Student: The target is bacterial 6-carboxy-5,6,7,8-tetrahydropterin synthase, with this sequence: MYAVAVEREFIARHALGGDAPAAEQAPHAHAYRVECRVSGPRLDGQGYLVDLDRLAAALEAAIAGLRDRLLNELAEFRGVNPSLEHLARVVCARVRASGTVPEGCRLAVTAWESRQAWASFAEDG

The starting binder is a nanobody: QVQLVETGGGLVQPGGSLRLSCTASGFTFSTKFMTWYRQAPGKQRELVAVINSKGDSINYTDSVRGRFTISRDNTKNMVYLQMNSLKPEDTAVYYCNVAFDDSWGQGTQVTVSS

Predicted starting complex, target first:
């Protein structure tokens, strides 16, 4: 299996829901890193799994609608806590919708809000 | 090898101002997001402000928005925090950090005393 990835960092805000302390229920900012990883068994005639410039543009487009926003206000987060897991899912869905990822390729998005802790969401092609 | 040195803390009256500086070394500063955190006695460290690598995307925790300004100088490898209209609840040790890094400096004490 071949794999390529692109990554971006961005700033967004969220508020913790549920039984979090009242101070943490107020909106607060995080720096996020997201990696968009494509893997698959075959390369094209030029030896590429996917056009990396197009994949990078798709990732940038996916996070542009998240950047500097309060994630809780976005439709994709309606009714759910904007957890790192849901962030990864939302970015993955946006990149898939771009049409950049070839059929038969797996798309995985991994998101970090700290050095050592991450969440990921993946879809097979 | 990430080294971060915070300066500019001190004792100030409510309503006063301070400017914190952070000198960074041991990494490619111009490609990294930078943050300010603070930790009050008996509390967990909390994010105060964050700035992207170019300095054109910035955010703050709500309690300091409109009073604090984060900035950076990529030619000097420095990040700053201008703190205006200081309140007693701003009393804490302030740390700068590279986003997604677990290396910390000693921090700088800010005390706002009425």
């Amino acid at each position: 299996m071949y794999a390529v990835a692109v990554e971006r960092e961005f700033i967004a805000r969220h508020a913790l829901g549920g039984d979090a302390p009242a101070a943490e229920q107020a909106p607060h900012a995080h720096a996020y890193r997201v990696e968009c990883r494509v893997s698959g068994p075959r390369l094209d005639g030029q030896g590429y799994l996917v056009d990396l410039d197009r994949l990078a543009a798709a990732l940038e487009a996916a996070i542009a609608g998240l950047r500097d926003r309060l994630l809780n206000e976005l439709a994709e987060f309606r009714g759910v806590n904007p957890s790192l897991e849901h962030l990864a899912r939302v970015v993955c869905a946006r990149v898939r919708a771009s049409g950049t990822v070839p059929e038969g390729c797996r798309l995985a998005v991994t998101a970090w809000e700290s050095r050592q802790a991450w969440a990921s969401f993946a879809e097979d092609g | 090898q990430v080294q971060l040195v915070e300066t500019g803390g001190g004792l100030v009256q409510p309503g006063g101002s301070l400017r914190l500086s952070c000198t960074a070394s041991g990494f490619t500063f111009s490609t990294k997001f930078m943050t300010w955190y603070r930790q009050a006695p008996g509390k967990q460290r909390e994010l105060v402000a964050v700035i992207n690598s170019k300095g054109d995307s910035i955010n703050y925790t709500d309690s300091v928005r409109g009073r604090f300004t984060i900035s950076r100088d990529n030619t000097k490898n420095m990040v700053y925090l201008q703190m205006n209209s200081l309140k007693p609840e701003d009393t804490a040790v302030y740390y700068c950090n590279v986003a997604f890094d677990d290396s910390w400096g000693q921090g700088t004490q800010v005390t706002v005393s009425s």

How does it sit?

Tutor: Every structure and outcome here is computed rather than measured. Numbering is sequential along each chain. The binder's Phe33, in CDR1, lies against the target strand carrying Glu9, Phe10 and Ile11. In CDR2, Val50 also meets target Ile11, while Ser57 hydrogen-bonds to target Asp68. CDR3 sets Phe100 among target Glu9, Ala31, Tyr32, Arg33, Trp112, Glu113 and Ser114.

Student: I'll call the best design so far the reference. The first step is N59R+D101G. Binder Asn59 rests on target Ile11, Arg13 and Ala29, and binder Asp101 grazes target Arg115. What happens?

Tutor: Predicted binding is far weaker, and the nanobody has no reliable placement. An arginine beside target Arg13 may be repelled, though either swap could be responsible.

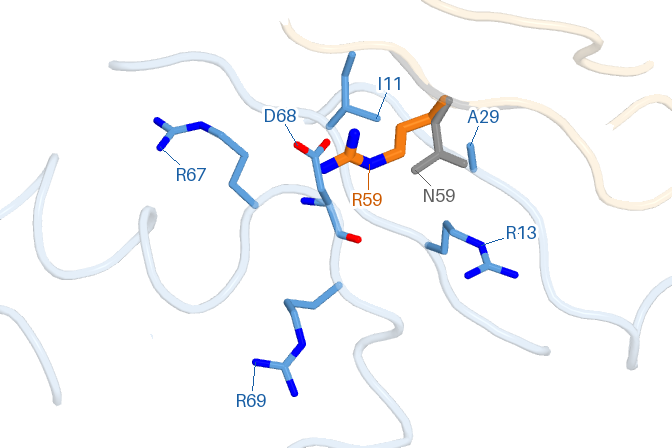
N59R is overlaid on the reference pose near target Ile11, Arg13 and Ala29, with the old side chain gray, the new one orange and target residues blue. Dashes in these pictures mark polar contacts in a single prediction; the text goes by what most predictions agree on, which may be fewer bonds.

Student: What about F33L+I58V? Binder Phe33 covers target Glu9, Phe10 and Ile11, while binder Ile58 only brushes target Ile11 and Asp68.

Tutor: The pair is predicted to weaken binding, so the start remains the reference. The pose is uncertain, but leucine may fit the strand less well despite being hydrophobic.

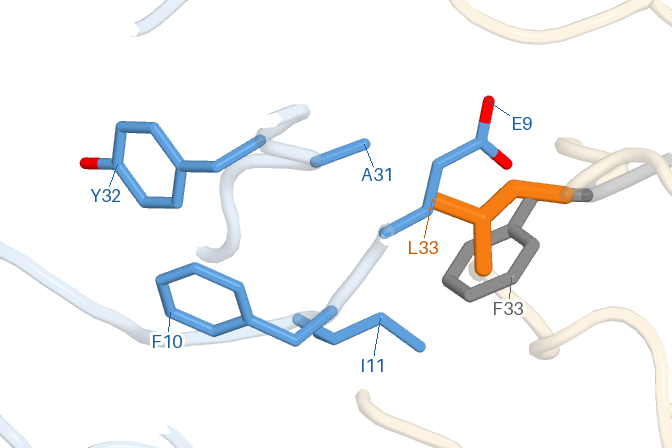
F33L is shown beside target Glu9, Phe10 and Ile11.

Student: F33L+S57G+D101S changes that same strand contact, along with binder Ser57, bonded to target Asp68, and binder Asp101, near target Arg115. How does it fare?

Tutor: Predicted binding is much weaker, with no dependable pose. Glycine lacks serine's hydroxyl and loosens the backbone, which could add to any cost of the leucine.

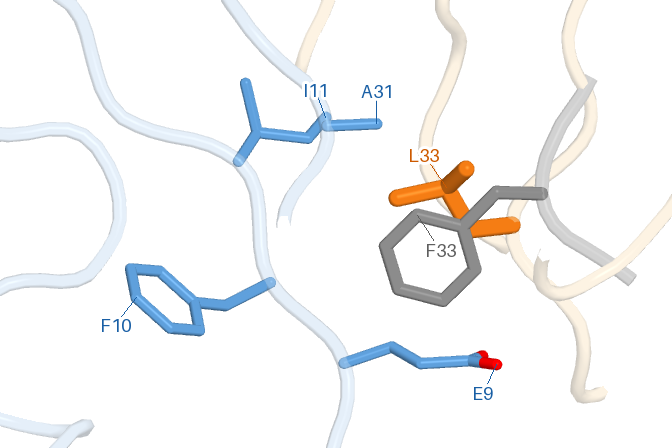
F33L appears with target Glu9, Phe10, Ile11 and Ala31.

Student: And F33Y+N52I+S57E? Binder Phe33 lies on the strand, Asn52 skims target Ile11, and binder Ser57 bonds to target Asp68.

Tutor: These swaps are predicted to weaken binding greatly. No clear pose emerges, but glutamate could repel target Asp68, and tyrosine's hydroxyl might crowd the strand.

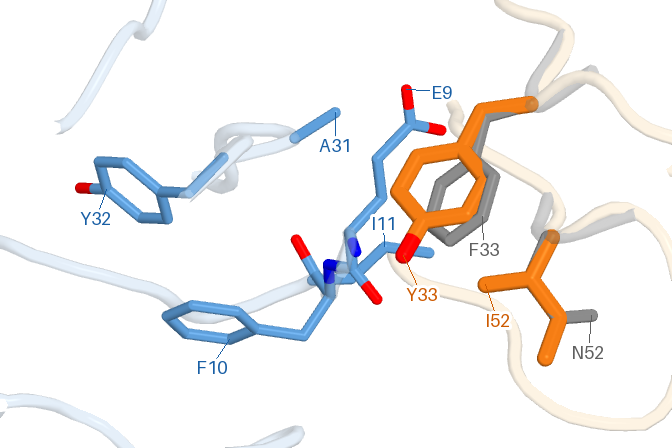
F33Y+N52I is overlaid on the reference pose near target Glu9, Phe10 and Ile11.

Student: N59K+D101V replaces the asparagine against target Ile11, Arg13 and Ala29, and the aspartate bordering target Arg115. What is the result?

Tutor: Far weaker predicted binding, and an unsettled pose. Lysine, like arginine, would bring positive charge toward target Arg13. Both steps also remove binder Asp101, however, so the cause stays open.

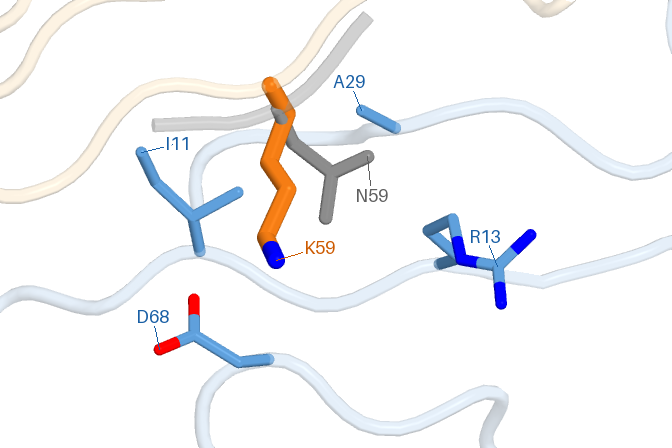
N59K is shown near target Ile11, Arg13 and Ala29.

Student: Next is F33I+D102E. Binder Phe33 sits on target Glu9 through Ile11, and binder Asp102 leans on target Arg115.

Tutor: Predicted binding is stronger, and this becomes the reference. Binder Ile33 keeps the strand contacts and adds target Ala31. Binder Glu102 forms a salt bridge with target Arg115 and a hydrogen bond to target Gln116, while binder Asn59 leaves target Ile11. Isoleucine's branching near the backbone may suit the strand, and glutamate reaches farther than aspartate, but their effects cannot be separated.

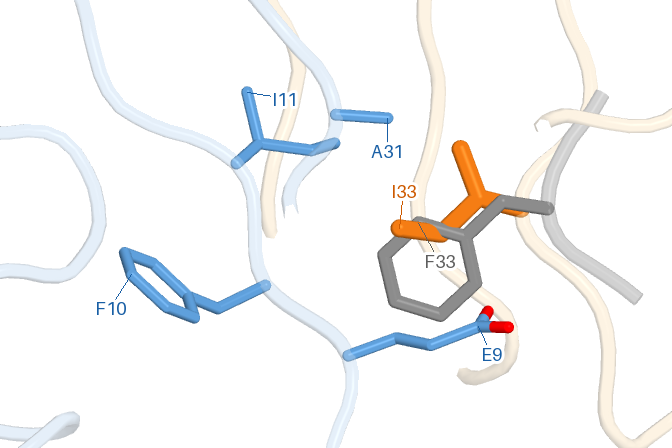
F33I is shown against target Glu9, Phe10, Ile11 and Ala31.

Student: From there, what does N52G+D56S+E102G do? Binder Asn52 and Asp56 lightly touch target Ile11 and Asp68, respectively, and binder Glu102 holds target Arg115 and Gln116.

Tutor: It is predicted to strengthen binding, and all three swaps carry forward. Binder Gly52 still skims target Ile11, binder Ser56 has no steady partner, and binder Gly102 merely grazes target Arg115. Binder Ser57 now settles against target Ile11, perhaps because a trimmer CDR2 can approach more closely. The salt bridge is evidently dispensable in this combination.

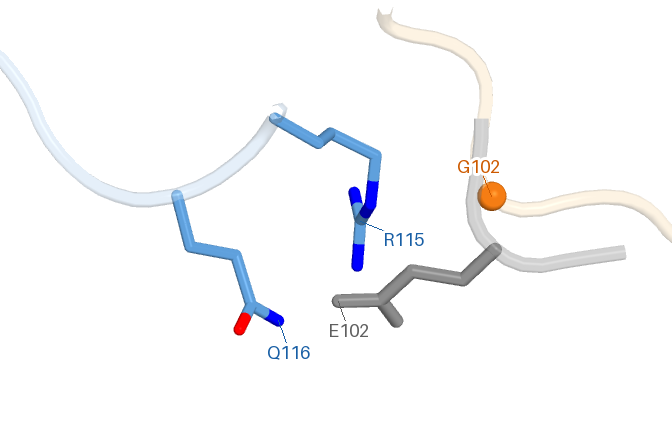
E102G appears beside target Arg115 and Gln116.

Student: How about I33M+V50M+F100Q? Binder Ile33 lies along the strand, now with a backbone hydrogen bond to target Glu9. Binder Val50 meets target Ile11, and binder Phe100 fills the site around target Arg33 and Trp112.

Tutor: Predicted binding is much weaker, without a trustworthy pose. Polar glutamine probably cannot replace the ring's broad contact, and flexible methionines may fit less snugly than compact, branched residues.

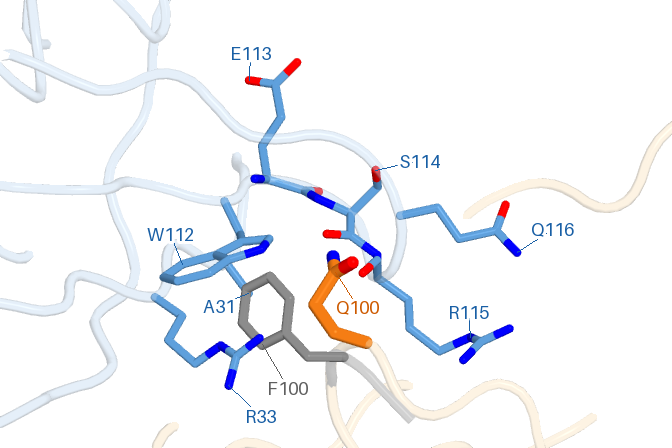
F100Q is overlaid on the reference pose among target Ala31, Arg33 and Trp112.

Student: Then comes T31I+K54L+A99H. Binder Thr31 brushes target Glu9, binder Lys54 has no stable contact, and binder Ala99 just reaches target Glu9 and Ala31.

Tutor: This step gives stronger predicted binding and a new reference. Binder Ile31 rests on target Arg8, and binder Leu54 on target Arg67. Binder His99 meets target Ala31 and makes a backbone hydrogen bond to target Arg115. Meanwhile, binder Asp101 gains a salt bridge with target Arg33 but nears the like-charged target Glu9, and binder Asn59 eases off target Ala29. The gain may reflect broader coverage, since arginine's hydrocarbon stem can accept hydrophobic partners.

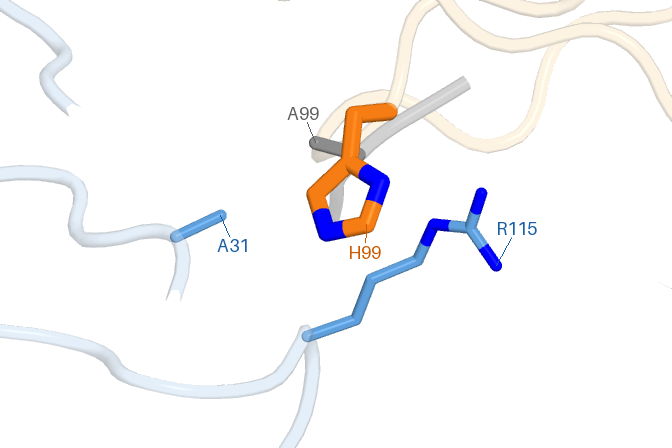
A99H is shown with target Ala31 and Arg115.

Student: What of I33N+G52S? Binder Ile33 contacts target Glu9, Phe10, Ile11 and Ala31, and binder Gly52 is at the edge of target Ile11.

Tutor: Together they are predicted to weaken binding sharply, leaving the placement unclear. Asparagine would put a polar amide against a largely hydrophobic patch, and serine may take up room that glycine leaves free.

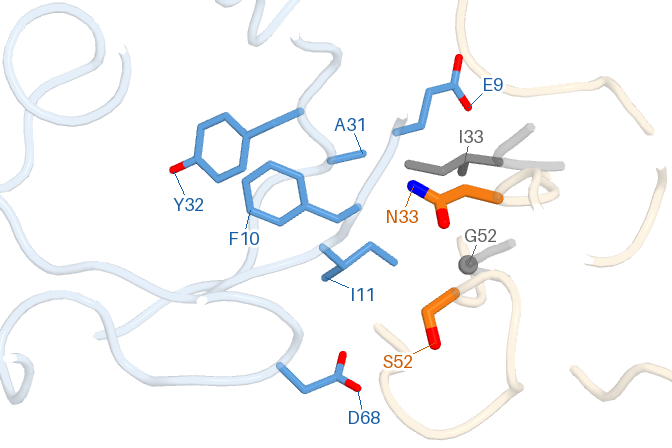
I33N+G52S appears near target Glu9, Phe10, Ile11 and Ala31.

Student: And F100D+G102R? Binder Phe100 spans the site from target Glu9 across to Trp112 and Ser114, while binder Gly102 skims target Arg115.

Tutor: Predicted binding is far weaker. With no reliable pose, I can only infer that losing the ring hurts and the charges clash: aspartate near target Glu9 and Glu113, arginine near target Arg115.

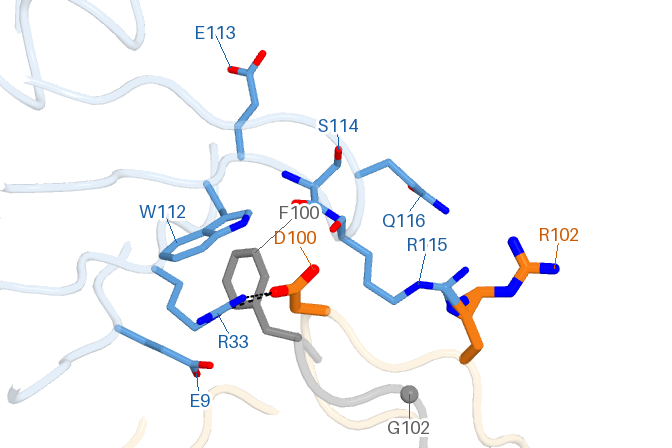
F100D+G102R is shown among target Glu9, Trp112, Glu113 and Arg115.

Student: In S53R+H99S+G102P, binder Ser53 grazes target Glu9, binder His99 engages target Ala31 and Arg115, and binder Gly102 borders that arginine. How does it compare?

Tutor: Predicted binding is much weaker, so the reference stands. Binder Arg53 only brushes target Glu60, and binder Ser99 barely reaches target Glu9 and Ala31, without the backbone bond. Binder Pro102 does rest on target Arg115, binder Asn59 regains target Ala29, and binder Asp101 moves clear of target Glu9. Yet binder Leu54 and Ser57 lose their packing against target Arg67 and Ile11, suggesting that CDR2 shifts unfavorably.

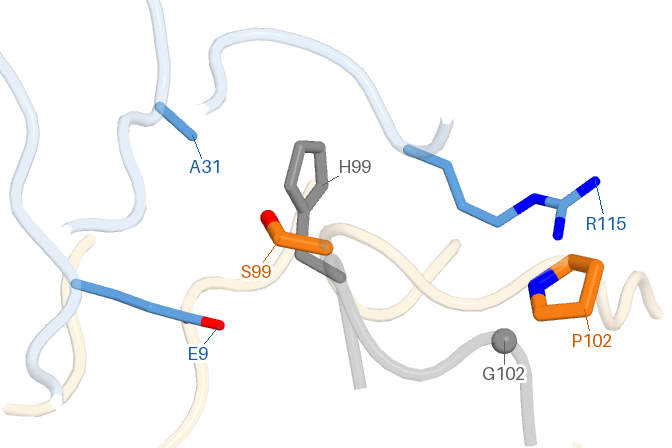
H99S+G102P is shown beside target Glu9, Ala31 and Arg115.

Student: What follows from S57R+N59D+F100L? Binder Ser57 touches target Ile11 and bonds to target Asp68, binder Asn59 skims target Ala29, and binder Phe100 sits by target Trp112.

Tutor: The set is predicted to weaken binding greatly, and no convincing pose appears. Leucine lacks the ring's flat surface, and arginine may be too bulky for serine's place, even beside an aspartate.

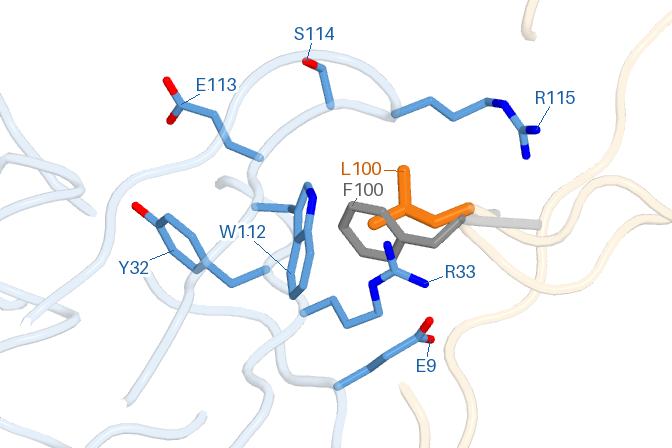
F100L appears among target Tyr32, Arg33 and Trp112.

Student: And G52R+L54F+F100I? Binder Gly52 lies near target Ile11, binder Leu54 on target Arg67, and binder Phe100 against target Tyr32, Arg33 and Trp112.

Tutor: Again predicted binding is far weaker and the pose unresolved. Larger residues may crowd CDR2, and isoleucine may underfill the ring's site. Each replacement of binder Phe100 comes with other swaps, so its importance remains an inference.

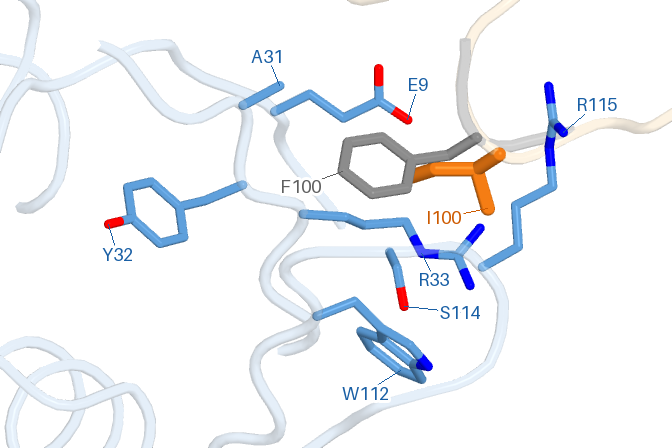
F100I is overlaid on the reference pose near target Tyr32, Arg33 and Trp112.

Student: How does S53P+G102A do? Binder Ser53 and Gly102 make only glancing contact with target Glu9 and Arg115, respectively.

Tutor: Predicted binding is stronger, making this the reference. Binder Pro53 presses against target Glu9, while binder Ala102 still just grazes target Arg115. Binder Asp101 loses both its salt bridge with target Arg33 and its awkward closeness to target Glu9. Proline may steady the loop while adding contact, though alanine could contribute too.

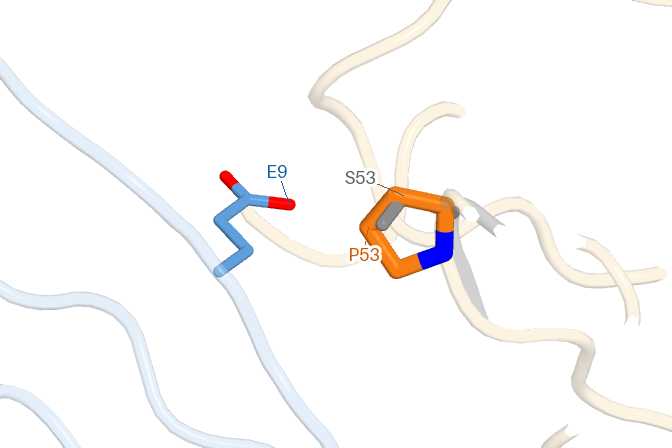
S53P is shown next to target Glu9.

Student: What about P53K+S57F+D101G? Binder Pro53 rests on target Glu9, binder Ser57 meets target Ile11 and Asp68, and binder Asp101 has a backbone hydrogen bond to target Arg115.

Tutor: This is predicted to weaken binding by a wide margin, with no secure placement. Phenylalanine may not fit serine's space, and removing proline while adding glycine could loosen both loops.

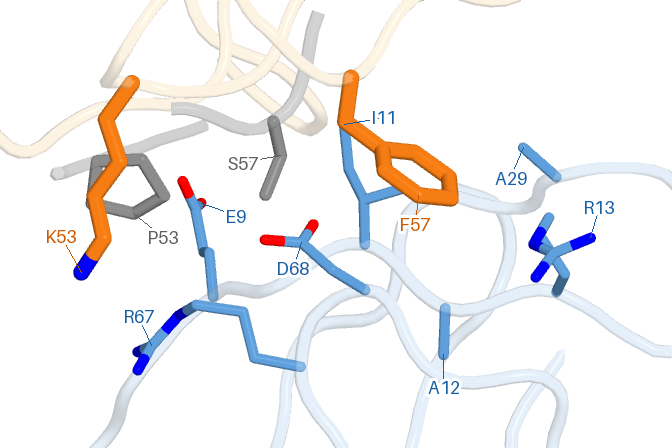
P53K+S57F appears near target Glu9, Ile11 and Asp68.

Student: Which design is best overall?

Tutor: The one carrying T31I+F33I+N52G+S53P+K54L+D56S+A99H+D102A. Its predicted binding is far stronger than the start's, and its interface is modelled with confidence: QVQLVETGGGLVQPGGSLRLSCTASGFTFSIKIMTWYRQAPGKQRELVAVIGPLGSSINYTDSVRGRFTISRDNTKNMVYLQMNSLKPEDTAVYYCNVHFDASWGQGTQVTVSS

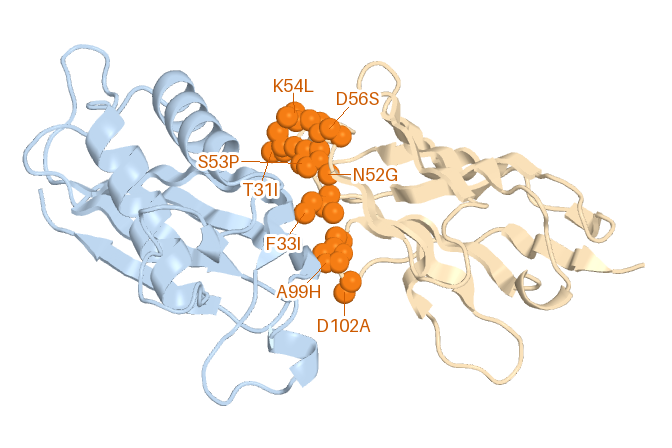
The final complex shows the target in pale blue and the binder in pale orange, with side chains that differ from the start as orange spheres.

Student: So what does this target want from a binder?

Tutor: The predictions favor compact hydrophobic side chains, binder Ile33 and Val50, along the strand bearing target Ile11, and an aromatic ring, binder Phe100, beside target Arg33 and Trp112. Around that core, binder Ile31, Pro53, Leu54 and His99 cover target Arg8, Glu9, Arg67 and Ala31, respectively. Polar contacts complete the fit: binder Lys32 pairs with target Glu7 and Glu9, the small binder Ser57 bonds to target Asp68, and binder Asn97, His99 and Asp101 hydrogen-bond to target Arg115.

The predictions disfavor losing the ring at binder position 100, polar residues or leucine at 33, bulk at 52 or 57, and positive charge at 59, while 102 needs no salt bridge. Because the swaps come in groups, these preferences are firmer for the combinations than for any single residue.